A nanobody and its variants against a fungal Roadblock/LAMTOR2 protein

The target is a Roadblock/LAMTOR2 domain-containing protein from Agaricomycetes, and the sequence used here may be a single domain of it. The site brings together the start of the chain, helical segments near both ends, and a few strand and loop residues. The binder is a nanobody of 120 residues, whose three variable loops are called CDR1, CDR2 and CDR3.

Target sequence: MLMLSTLHTLLSQVLSSPNLHTAVLLTPSGELVSSASEPARPKDEVRIIVGLCGEVWQETREQGCGMVDSELGRIIVLPVDEFEDGPEQVFSEEHQPLMLLALNATDAVEWDELQSKGKALATHLAKPLSKFRELMTVPKPSPSTTAATSPAPPRP

Starting nanobody sequence: EVQLVESGGGLVQPGRSLTLSCAASGFAVSEYAMGWYRQAPGKQRELVAAIVFGLTSYIDSVRGRFTISRDNAKNSIYLQMNSLRPEDTALYYCARIDYSFEEPPPTVYWGQGTQVTVSS

The two are predicted to dock like this:
Amino acid sequence: MLMLSTLHTLLSQVLSSPNLHTAVLLTPSGELVSSASEPARPKDEVRIIVGLCGEVWQETREQGCGMVDSELGRIIVLPVDEFEDGPEQVFSEEHQPLMLLALNATDAVEWDELQSKGKALATHLAKPLSKFRELMTVPKPSPSTTAATSPAPPRP
Amino acid sequence: EVQLVESGGGLVQPGRSLTLSCAASGFAVSEYAMGWYRQAPGKQRELVAAIVFGLTSYIDSVRGRFTISRDNAKNSIYLQMNSLRPEDTALYYCARIDYSFEEPPPTVYWGQGTQVTVSS
């Protein structure tokens, strides 16, 4: 189920202490949605990663992926969008992904591992968000035909 | 126990504005996808606006006229409706939308609704 605590849990699960130590989820405009990091990591460093990811994406969105070696280590920035069955998306200012996923690691984590883990997580996150995109693109999407219920009675 | 209580509906003239409110209890609105559905007489209930964390989206017929917003401190969501038209006449429902990672359509929880009537 798509909820903020589930996003945090999924981000936490991608971490591999001590080397793959930070994951963040952003809006396309660069606003933080959720983050997970090692407990000792200063919040100021997470904020710096968030700012860097927005800039990296602006420079690399037409390539569909950002990879940077920085003073804070290796950073990969990936679009969260429909990867499974669609053609390769070309992103621009007019066509942004649903969200951005960034991973930060030491240089002990190979780029192939970052890319593999990042793409797997981004694909998983895109599944519930694709229904949100359907609202944005379909003139009159039908509501679900399954048991959408009225307010449930109070539970004990 | 999920509860959603809509208010702010009424009878208004075309071109006027109206603000709908939805007070939620049993969950935090900041944690979930939220939206406004509407159902006109004889039509199916349709989702017209949604807010998912920092993202908002709208159907084309209300884009630019309606604005969904969230106040986490009041555990509430709102729908600002400007430039109202007769076709906006409907029963409006506040909703929590449980988008699934693994299974087909979302489960939707909504309240009893608030009537908006746009008439001369």
């Amino acid at each position: 189920m798509l909820m903020l605590s589930t996003l945090h849990t999924l981000l936490s699960q991608v971490l591999s202490s001590p080397n793959l130590h930070t994951a963040v989820l952003l809006t396309p405009s660069g606003e933080l949605v959720s983050s997970a990091s090692e407990p000792a990591r200063p919040k100021d460093e997470v904020r710096i990663i968030v700012g860097l990811c927005g800039e990296v994406w602006q420079e690399t969105r037409e390539q569909g992926c950002g990879m940077v070696d920085s003073e804070l280590g290796r950073i990969i920035v990936l679009p969260v969008d429909e990867f499974e069955d669609g053609p390769e998306q070309v992103f621009s200012e007019e066509h942004q992904p649903l969200m951005l996923l960034a991973l930060n690691a030491t240089d002990a984590v190979e780029w192939d591992e970052l890319q593999s883990k990042g793409k797997a997580l981004a694909t998983h996150l895109a599944k519930p968000l694709s229904k949100f995109r359907e609202l944005m693109t379909v003139p009159k999407p039908s509501p679900s035909t399954t048991a959408a219920t009225s307010p449930a009675p109070p539970r004990p | 126990e999920v509860q959603l209580v809509e208010s702010g509906g009424g009878l208004v003239q075309p071109g006027r504005s109206l603000t709908l409110s939805c007070a939620a209890s049993g969950f935090a609105v900041s944690e979930y996808a939220m939206g406004w559905y509407r159902q006109a007489p004889g039509k199916q209930r349709e989702l017209v606006a949604a807010i998912v964390f920092g993202l908002t989206s709208y159907i084309d017929s209300v884009r630019g006229r309606f604005t969904i917003s969230r106040d986490n401190a009041k555990n509430s969501i709102y729908l600002q409706m400007n430039s109202l038209r007769p076709e906006d006449t409907a029963l409006y429902y506040c909703a929590r939308i449980d988008y699934s990672f693994e299974e087909p359509p979302p489960t939707v929880y909504w309240g009893q609704g608030t009537q908006v009537t746009v008439s001369s």

Residues are numbered sequentially along each chain, without an antibody numbering scheme. All structures and binding outcomes here are computed predictions, and none has been measured. Each trial makes one or two mutations in the parent, meaning the best nanobody design so far.

The first trial makes F53Y in CDR2, where Phe53 rests against the target's Leu2, Met3, Leu4, Leu7, Val33 and Met99. The F53Y variant is one to drop, as it is predicted to bind far worse than the parent. It has no reliable modelled placement on the target, so there are no new contacts to inspect. Tyrosine adds only a hydroxyl, but all those neighbours have hydrophobic side chains, and burying a polar group among them is probably costly.

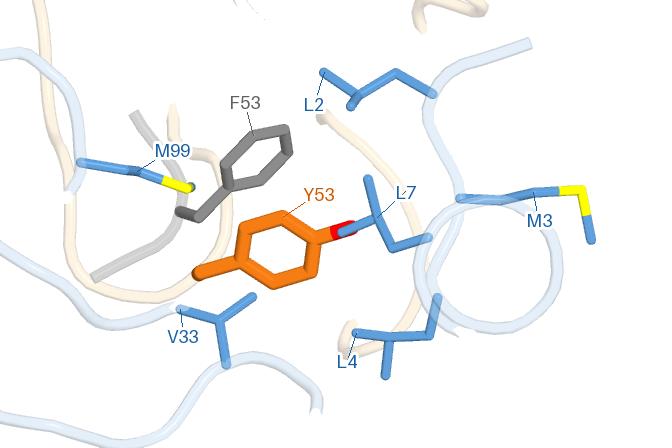
F53Y with the target's Leu2, Met3, Leu4, Leu7, Val33 and Met99, showing the old side chain in gray, the new one in orange and target residues in blue. In every panel, a dashed line is a polar contact in that particular model; the discussion ignores those that don't recur across predictions.

Next comes Y99I in CDR3. Tyr99 forms a backbone-to-backbone hydrogen bond with the target's Leu2 and lies against Leu2, Pro128, Lys131 and Phe132. The Y99I mutant is expected to bind more avidly than the parent, and it becomes the new parent. Ile99 keeps the same partners, while the nanobody shifts and its framework residue Trp110 leaves the target's Ala148. The contacts alone do not explain the gain, though a smaller hydrophobic side chain may let the loop settle more comfortably.

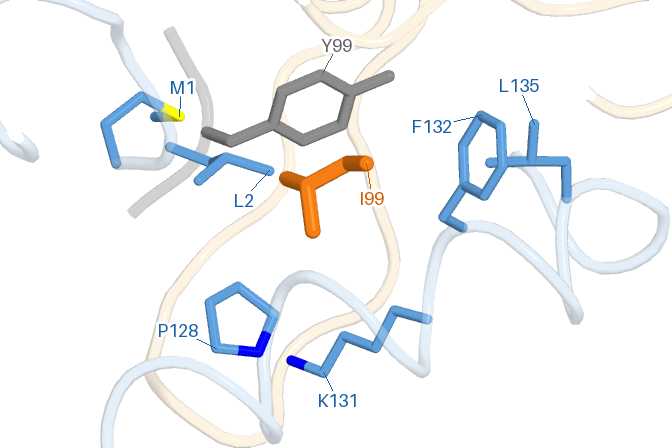
Y99I with target residues including Leu2, Pro128, Lys131 and Phe132.

The third trial pairs Y32F in CDR1 with G54T in CDR2. Tyr32 contacts the target's Met3, and Gly54 only grazes its Thr27. Should the binder carry both mutations, its affinity is predicted to rise, so both pass into the parent. Phe32 stays on Met3, and Thr54 brushes the target's Thr27, Glu31, Leu32 and Val33. As the binder shifts again, its own Glu31 gains a hydrogen bond to the backbone of target Leu4 and its Val52 reaches target Leu2, while its Leu55 and Phe101 lose target Leu98 and Leu2, respectively. Removing a hydroxyl near methionine could help, as could replacing a flexible glycine, but neither mutation is tested alone.

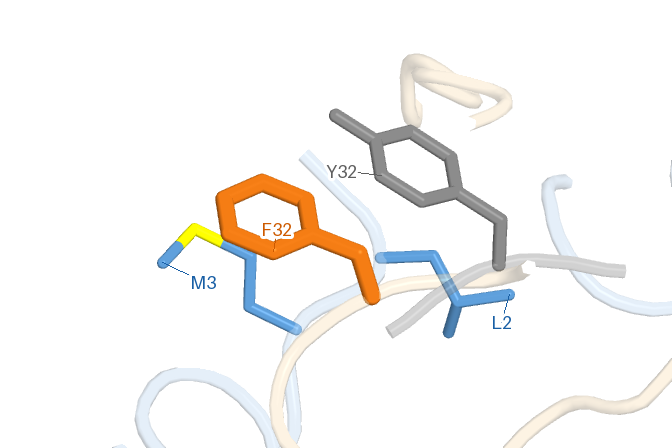
Y32F with the target's Leu2 and Met3.

The fourth trial combines T54L with S100D in CDR3. Thr54 has the light contacts just described, and the backbone of Ser100 hydrogen-bonds to the target's Lys131. The prediction flags this pair as probably indistinguishable from the parent, which is retained. Leu54 sits more fully against target Thr27, Glu31 and Val33, and Asp100 keeps the backbone bond. The binder's Glu102 gains a salt bridge to target Lys127, while its Pro104 loses a backbone hydrogen bond to Lys131. These changes may offset one another, and added contacts need not improve a design.

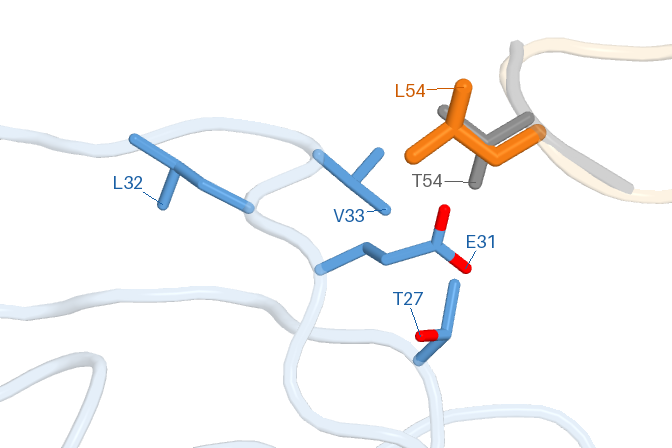
T54L with the target's Thr27, Glu31, Leu32 and Val33.

A33L in CDR1 is then tried with I99K. Ala33 just reaches the target's Leu2 and Phe132, both of which the binder's Ile99 also touches, along with target Pro128 and Lys131. The double variant is computed to bind far worse and is dropped. No dependable bound arrangement emerges. Lysine may bring an unwelcome charge to a largely hydrophobic patch beside Lys131, or leucine may crowd the space that alanine occupies, and the trial cannot separate the two.

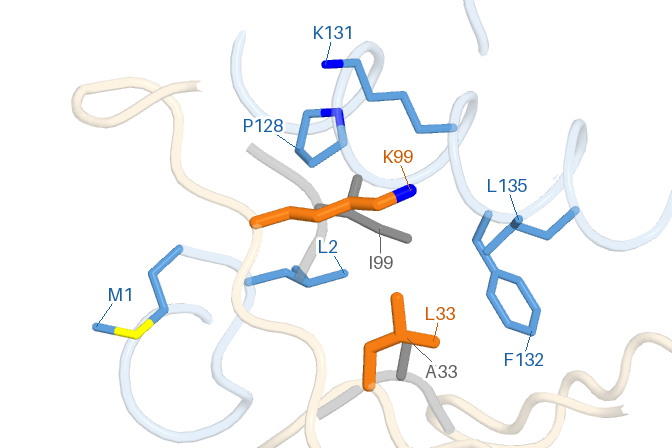
I99K and A33L with target residues including Leu2, Pro128, Lys131 and Phe132.

The sixth trial makes D98T and F101E, both in CDR3. Asp98 lies against the target's Met1, while Phe101 spans its Met1, Thr6, Leu10, His124, Leu125 and Pro128. This mutant is expected to bind far less avidly than the parent, and neither mutation is kept. Its position on the target is too uncertain to yield contacts. Putting a carboxylate where an aromatic ring bridges two helical segments is a plausible cause, although D98T may contribute.

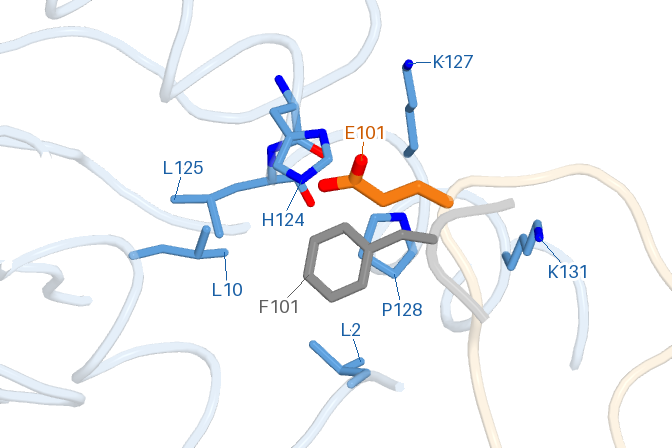
F101E laid onto the parent's pose, with target residues including Leu10, His124, Leu125 and Pro128.

The seventh trial makes F53Y in the current parent, together with I59V in CDR2. Here Phe53 contacts the target's Leu2, Met3, Leu4, Leu7 and Val33, and Ile59 skims its Met136. With both mutations, predicted affinity falls, and the parent stands. Tyr53 keeps those neighbours and adds hydrogen bonds to the backbone of Met3 and Leu4, while Val59 still skims Met136. Read alongside the first trial, this suggests that the new bonds do not repay the cost of taking a hydroxyl out of water, though I59V could share the blame.

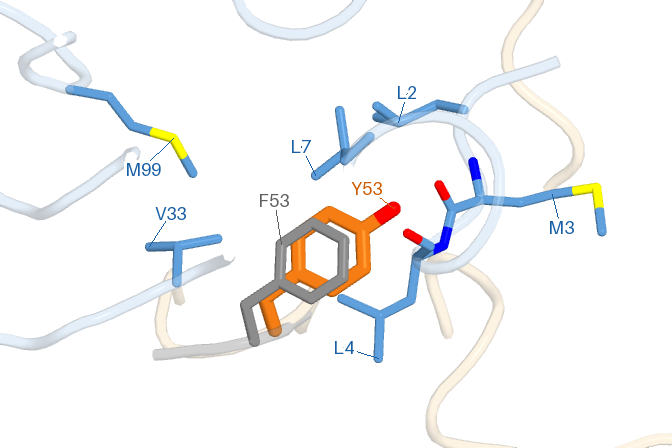
F53Y with the target's Leu2, Met3, Leu4, Leu7, Val33 and Met99.

Y109L changes a CDR3 tyrosine that has no lasting contact with the target. It is flagged as probably matching the parent in predicted binding and is not carried forward. Leu109 finds no steady partner either, although the binder's Pro106 now meets target Leu135. The position probably lies outside the working interface.

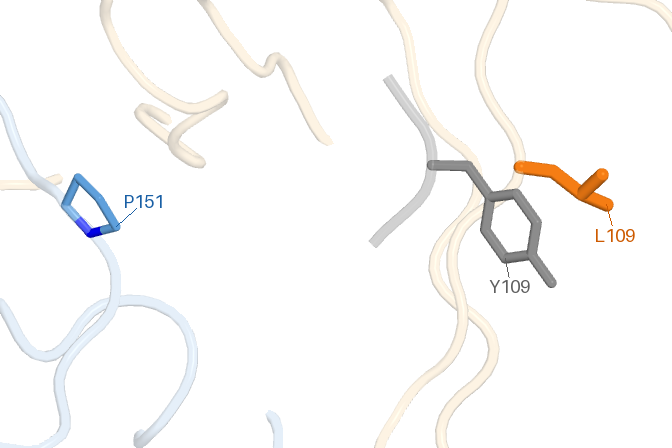
Y109L with the target's Pro151.

The ninth trial joins L55R in CDR2 with S100N. Leu55 leans on the target's Met99, and Ser100 has its backbone bond to target Lys131. This variant is one to discard, with far worse predicted binding. Arg55 contacts target Leu98 and hydrogen-bonds to its backbone but gives up Met99, while Asn100 keeps the bond to Lys131. The binder's Val52 and Ile97 also lose target Leu2 and Leu135, respectively. A charge on this hydrophobic stretch of strand is the likelier culprit, since position 100 accepts aspartate in the fourth trial, but neither mutation is isolated.

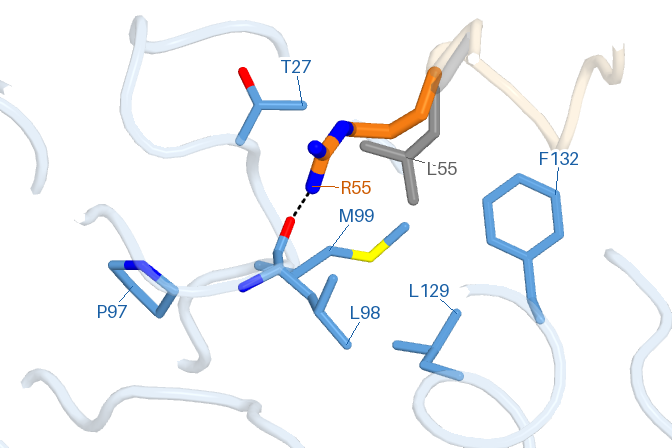
L55R with target residues including Thr27, Leu98, Met99 and Phe132.

F53L replaces the ring that sits among the target's Leu2, Met3, Leu4, Leu7 and Val33. The F53L mutant is expected to bind less avidly than the parent, so phenylalanine stays. Leu53 holds Leu4, Leu7 and Val33 and picks up target Met99, but no longer reaches Leu2 or Met3. Elsewhere, the binder's Leu55 gains target Phe132 and its Pro104 loses the bond to target Lys131. Hydrophobicity alone seems insufficient here, and the breadth of the ring probably matters too.

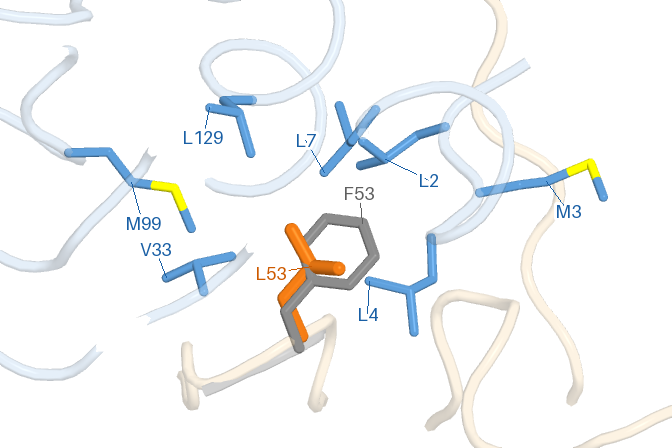
F53L with target residues including Leu2, Met3, Leu4, Leu7, Val33 and Met99.

The eleventh trial makes E31I in CDR1. The binder's Glu31 lies against the target's Leu4 and Ser5, pairs backbone to backbone with Leu4, and makes further hydrogen bonds to the backbone of both and to the Ser5 side chain. Should the binder carry E31I, its computed affinity falls steeply, so the mutation is set aside. Ile31 keeps the backbone pairing and touches target Met3, but the other hydrogen bonds vanish, and new packing elsewhere, such as binder Ile99 on target Leu135, does not compensate. Glutamate probably caps the start of the target helix, where exposed backbone NH groups welcome a negatively charged acceptor.

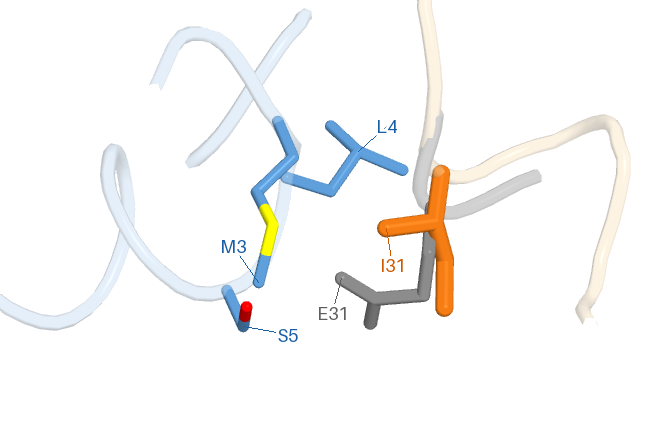
E31I with the target's Met3, Leu4 and Ser5.

F101I alters the CDR3 residue that touches the target's Met1, Thr6, Leu10, His124, Leu125 and Pro128. The prediction flags it as probably far looser than the parent, and it is not kept. Ile101 contacts only target Lys127, Pro128 and Lys131, and among other changes the binder's Ile99 loses Pro128 and its Ser100 loses the bond to Lys131. A shorter, branched side chain apparently cannot bridge the two helical segments. This single mutation also supports the suspicion about F101E in the sixth trial.

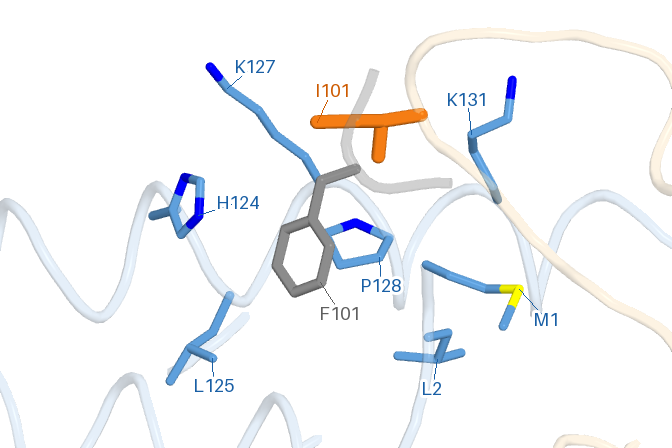
F101I with target residues including Met1, His124, Leu125, Lys127, Pro128 and Lys131.

Further along CDR3 is P104Y, at a proline whose backbone hydrogen-bonds to the target's Lys131. The P104Y variant shows no real gain or loss in predicted binding, and the parent is unchanged. Tyr104 makes the same bond, which suggests that the side chain matters little where the backbone does the work.

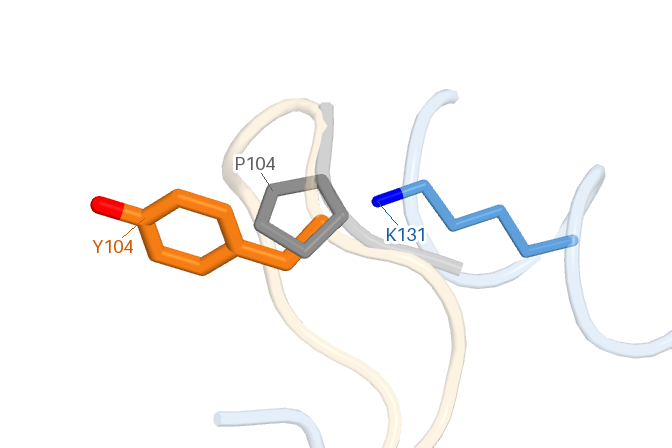
P104Y with the target's Lys131.

I99V removes one carbon from the residue lying against the target's Leu2, Pro128, Lys131 and Phe132. The I99V mutant is expected to bind about as the parent does, and isoleucine stays. Val99 retains the backbone bond to Leu2 but stops packing against it. The binder shifts, and among the traded contacts its Ala33 and Ile97 reach Phe132 as its Ala50 leaves. Such rearrangement may make up for the smaller side chain.

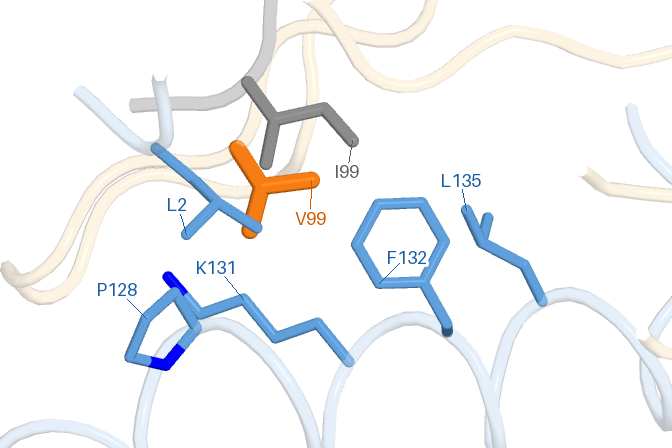
I99V with the target's Leu2, Pro128, Lys131, Phe132 and Leu135.

The fifteenth trial makes S57L in CDR2, where Ser57 touches the target's Phe132 and Met136. Should the binder carry S57L, its modelled affinity rises, and this variant becomes the parent. Leu57 keeps both partners and adds target Leu98. The binder's Ala33 now rests on Phe132, and its Thr54 meets target Leu32 and hydrogen-bonds to that backbone. In exchange, binder Glu31 loses a hydrogen bond to target Leu4, and binder Val52 and Ile97 lose target Leu2 and Leu135. Leucine probably covers this nonpolar patch better than a small polar serine can.

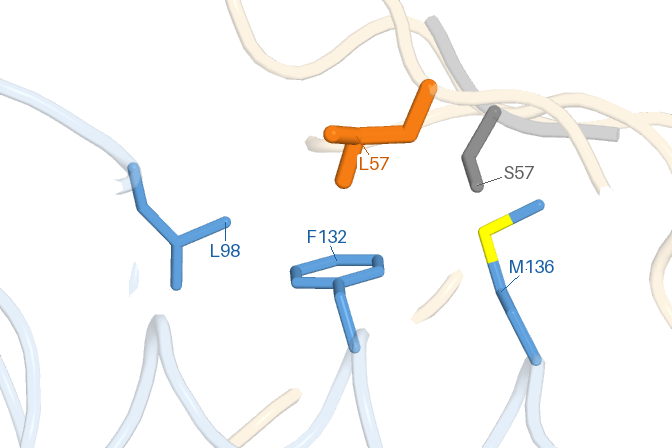
S57L with the target's Leu98, Phe132 and Met136.

S30E changes a CDR1 serine that only brushes the target's Leu4. It is flagged in the prediction as probably indistinguishable from the parent and is not adopted. Glu30 makes the same glancing contact, so its charge probably remains in solvent.

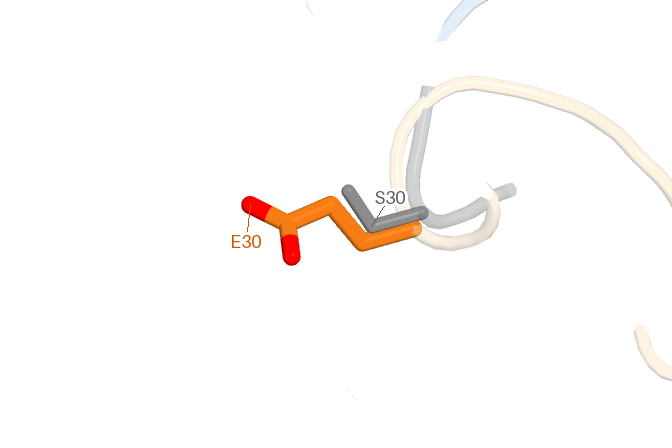
S30E, with no target residue near enough to be drawn.

The best design overall carries Y32F, G54T, S57L and Y99I. It is predicted to bind far better than the starting nanobody, and its interface is modelled with confidence.

Final nanobody sequence: EVQLVESGGGLVQPGRSLTLSCAASGFAVSEFAMGWYRQAPGKQRELVAAIVFTLTLYIDSVRGRFTISRDNAKNSIYLQMNSLRPEDTALYYCARIDISFEEPPPTVYWGQGTQVTVSS

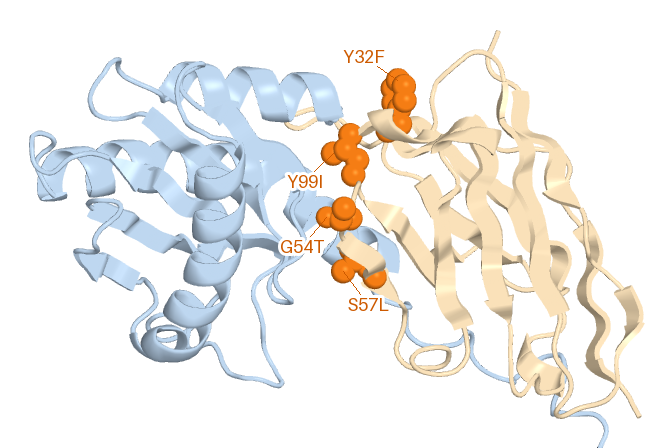
The whole final complex, with the target in pale blue, the binder in pale orange and the side chains that differ from the start as orange spheres.

Against this target, the predictions favor broad hydrophobic coverage with a polar anchor. The anchor is the binder's Glu31, which hydrogen-bonds to the helix start at target Leu4 and Ser5. Phenylalanine is preferred at binder position 53, among target Leu2, Met3, Leu4, Leu7 and Val33, and at position 101, between the helical segments bearing target Leu10 and Leu125. Around target Phe132, aliphatic side chains fare best, with isoleucine or valine at binder position 99 and leucine at 57. The binder's Leu55 appears worth keeping beside target Leu98 and Met99, and its Phe32 and Thr54 are supported as a pair.

The predictions argue against adding a hydroxyl at binder position 53, giving up the ring at 53 or 101, or putting a hydrophobic residue at 31. They also disfavor charges at 55, 99 and 101, although that evidence comes from paired mutations. The substitutions tried at 30, 104 and 109 make little predicted difference, so those positions appear to leave more freedom.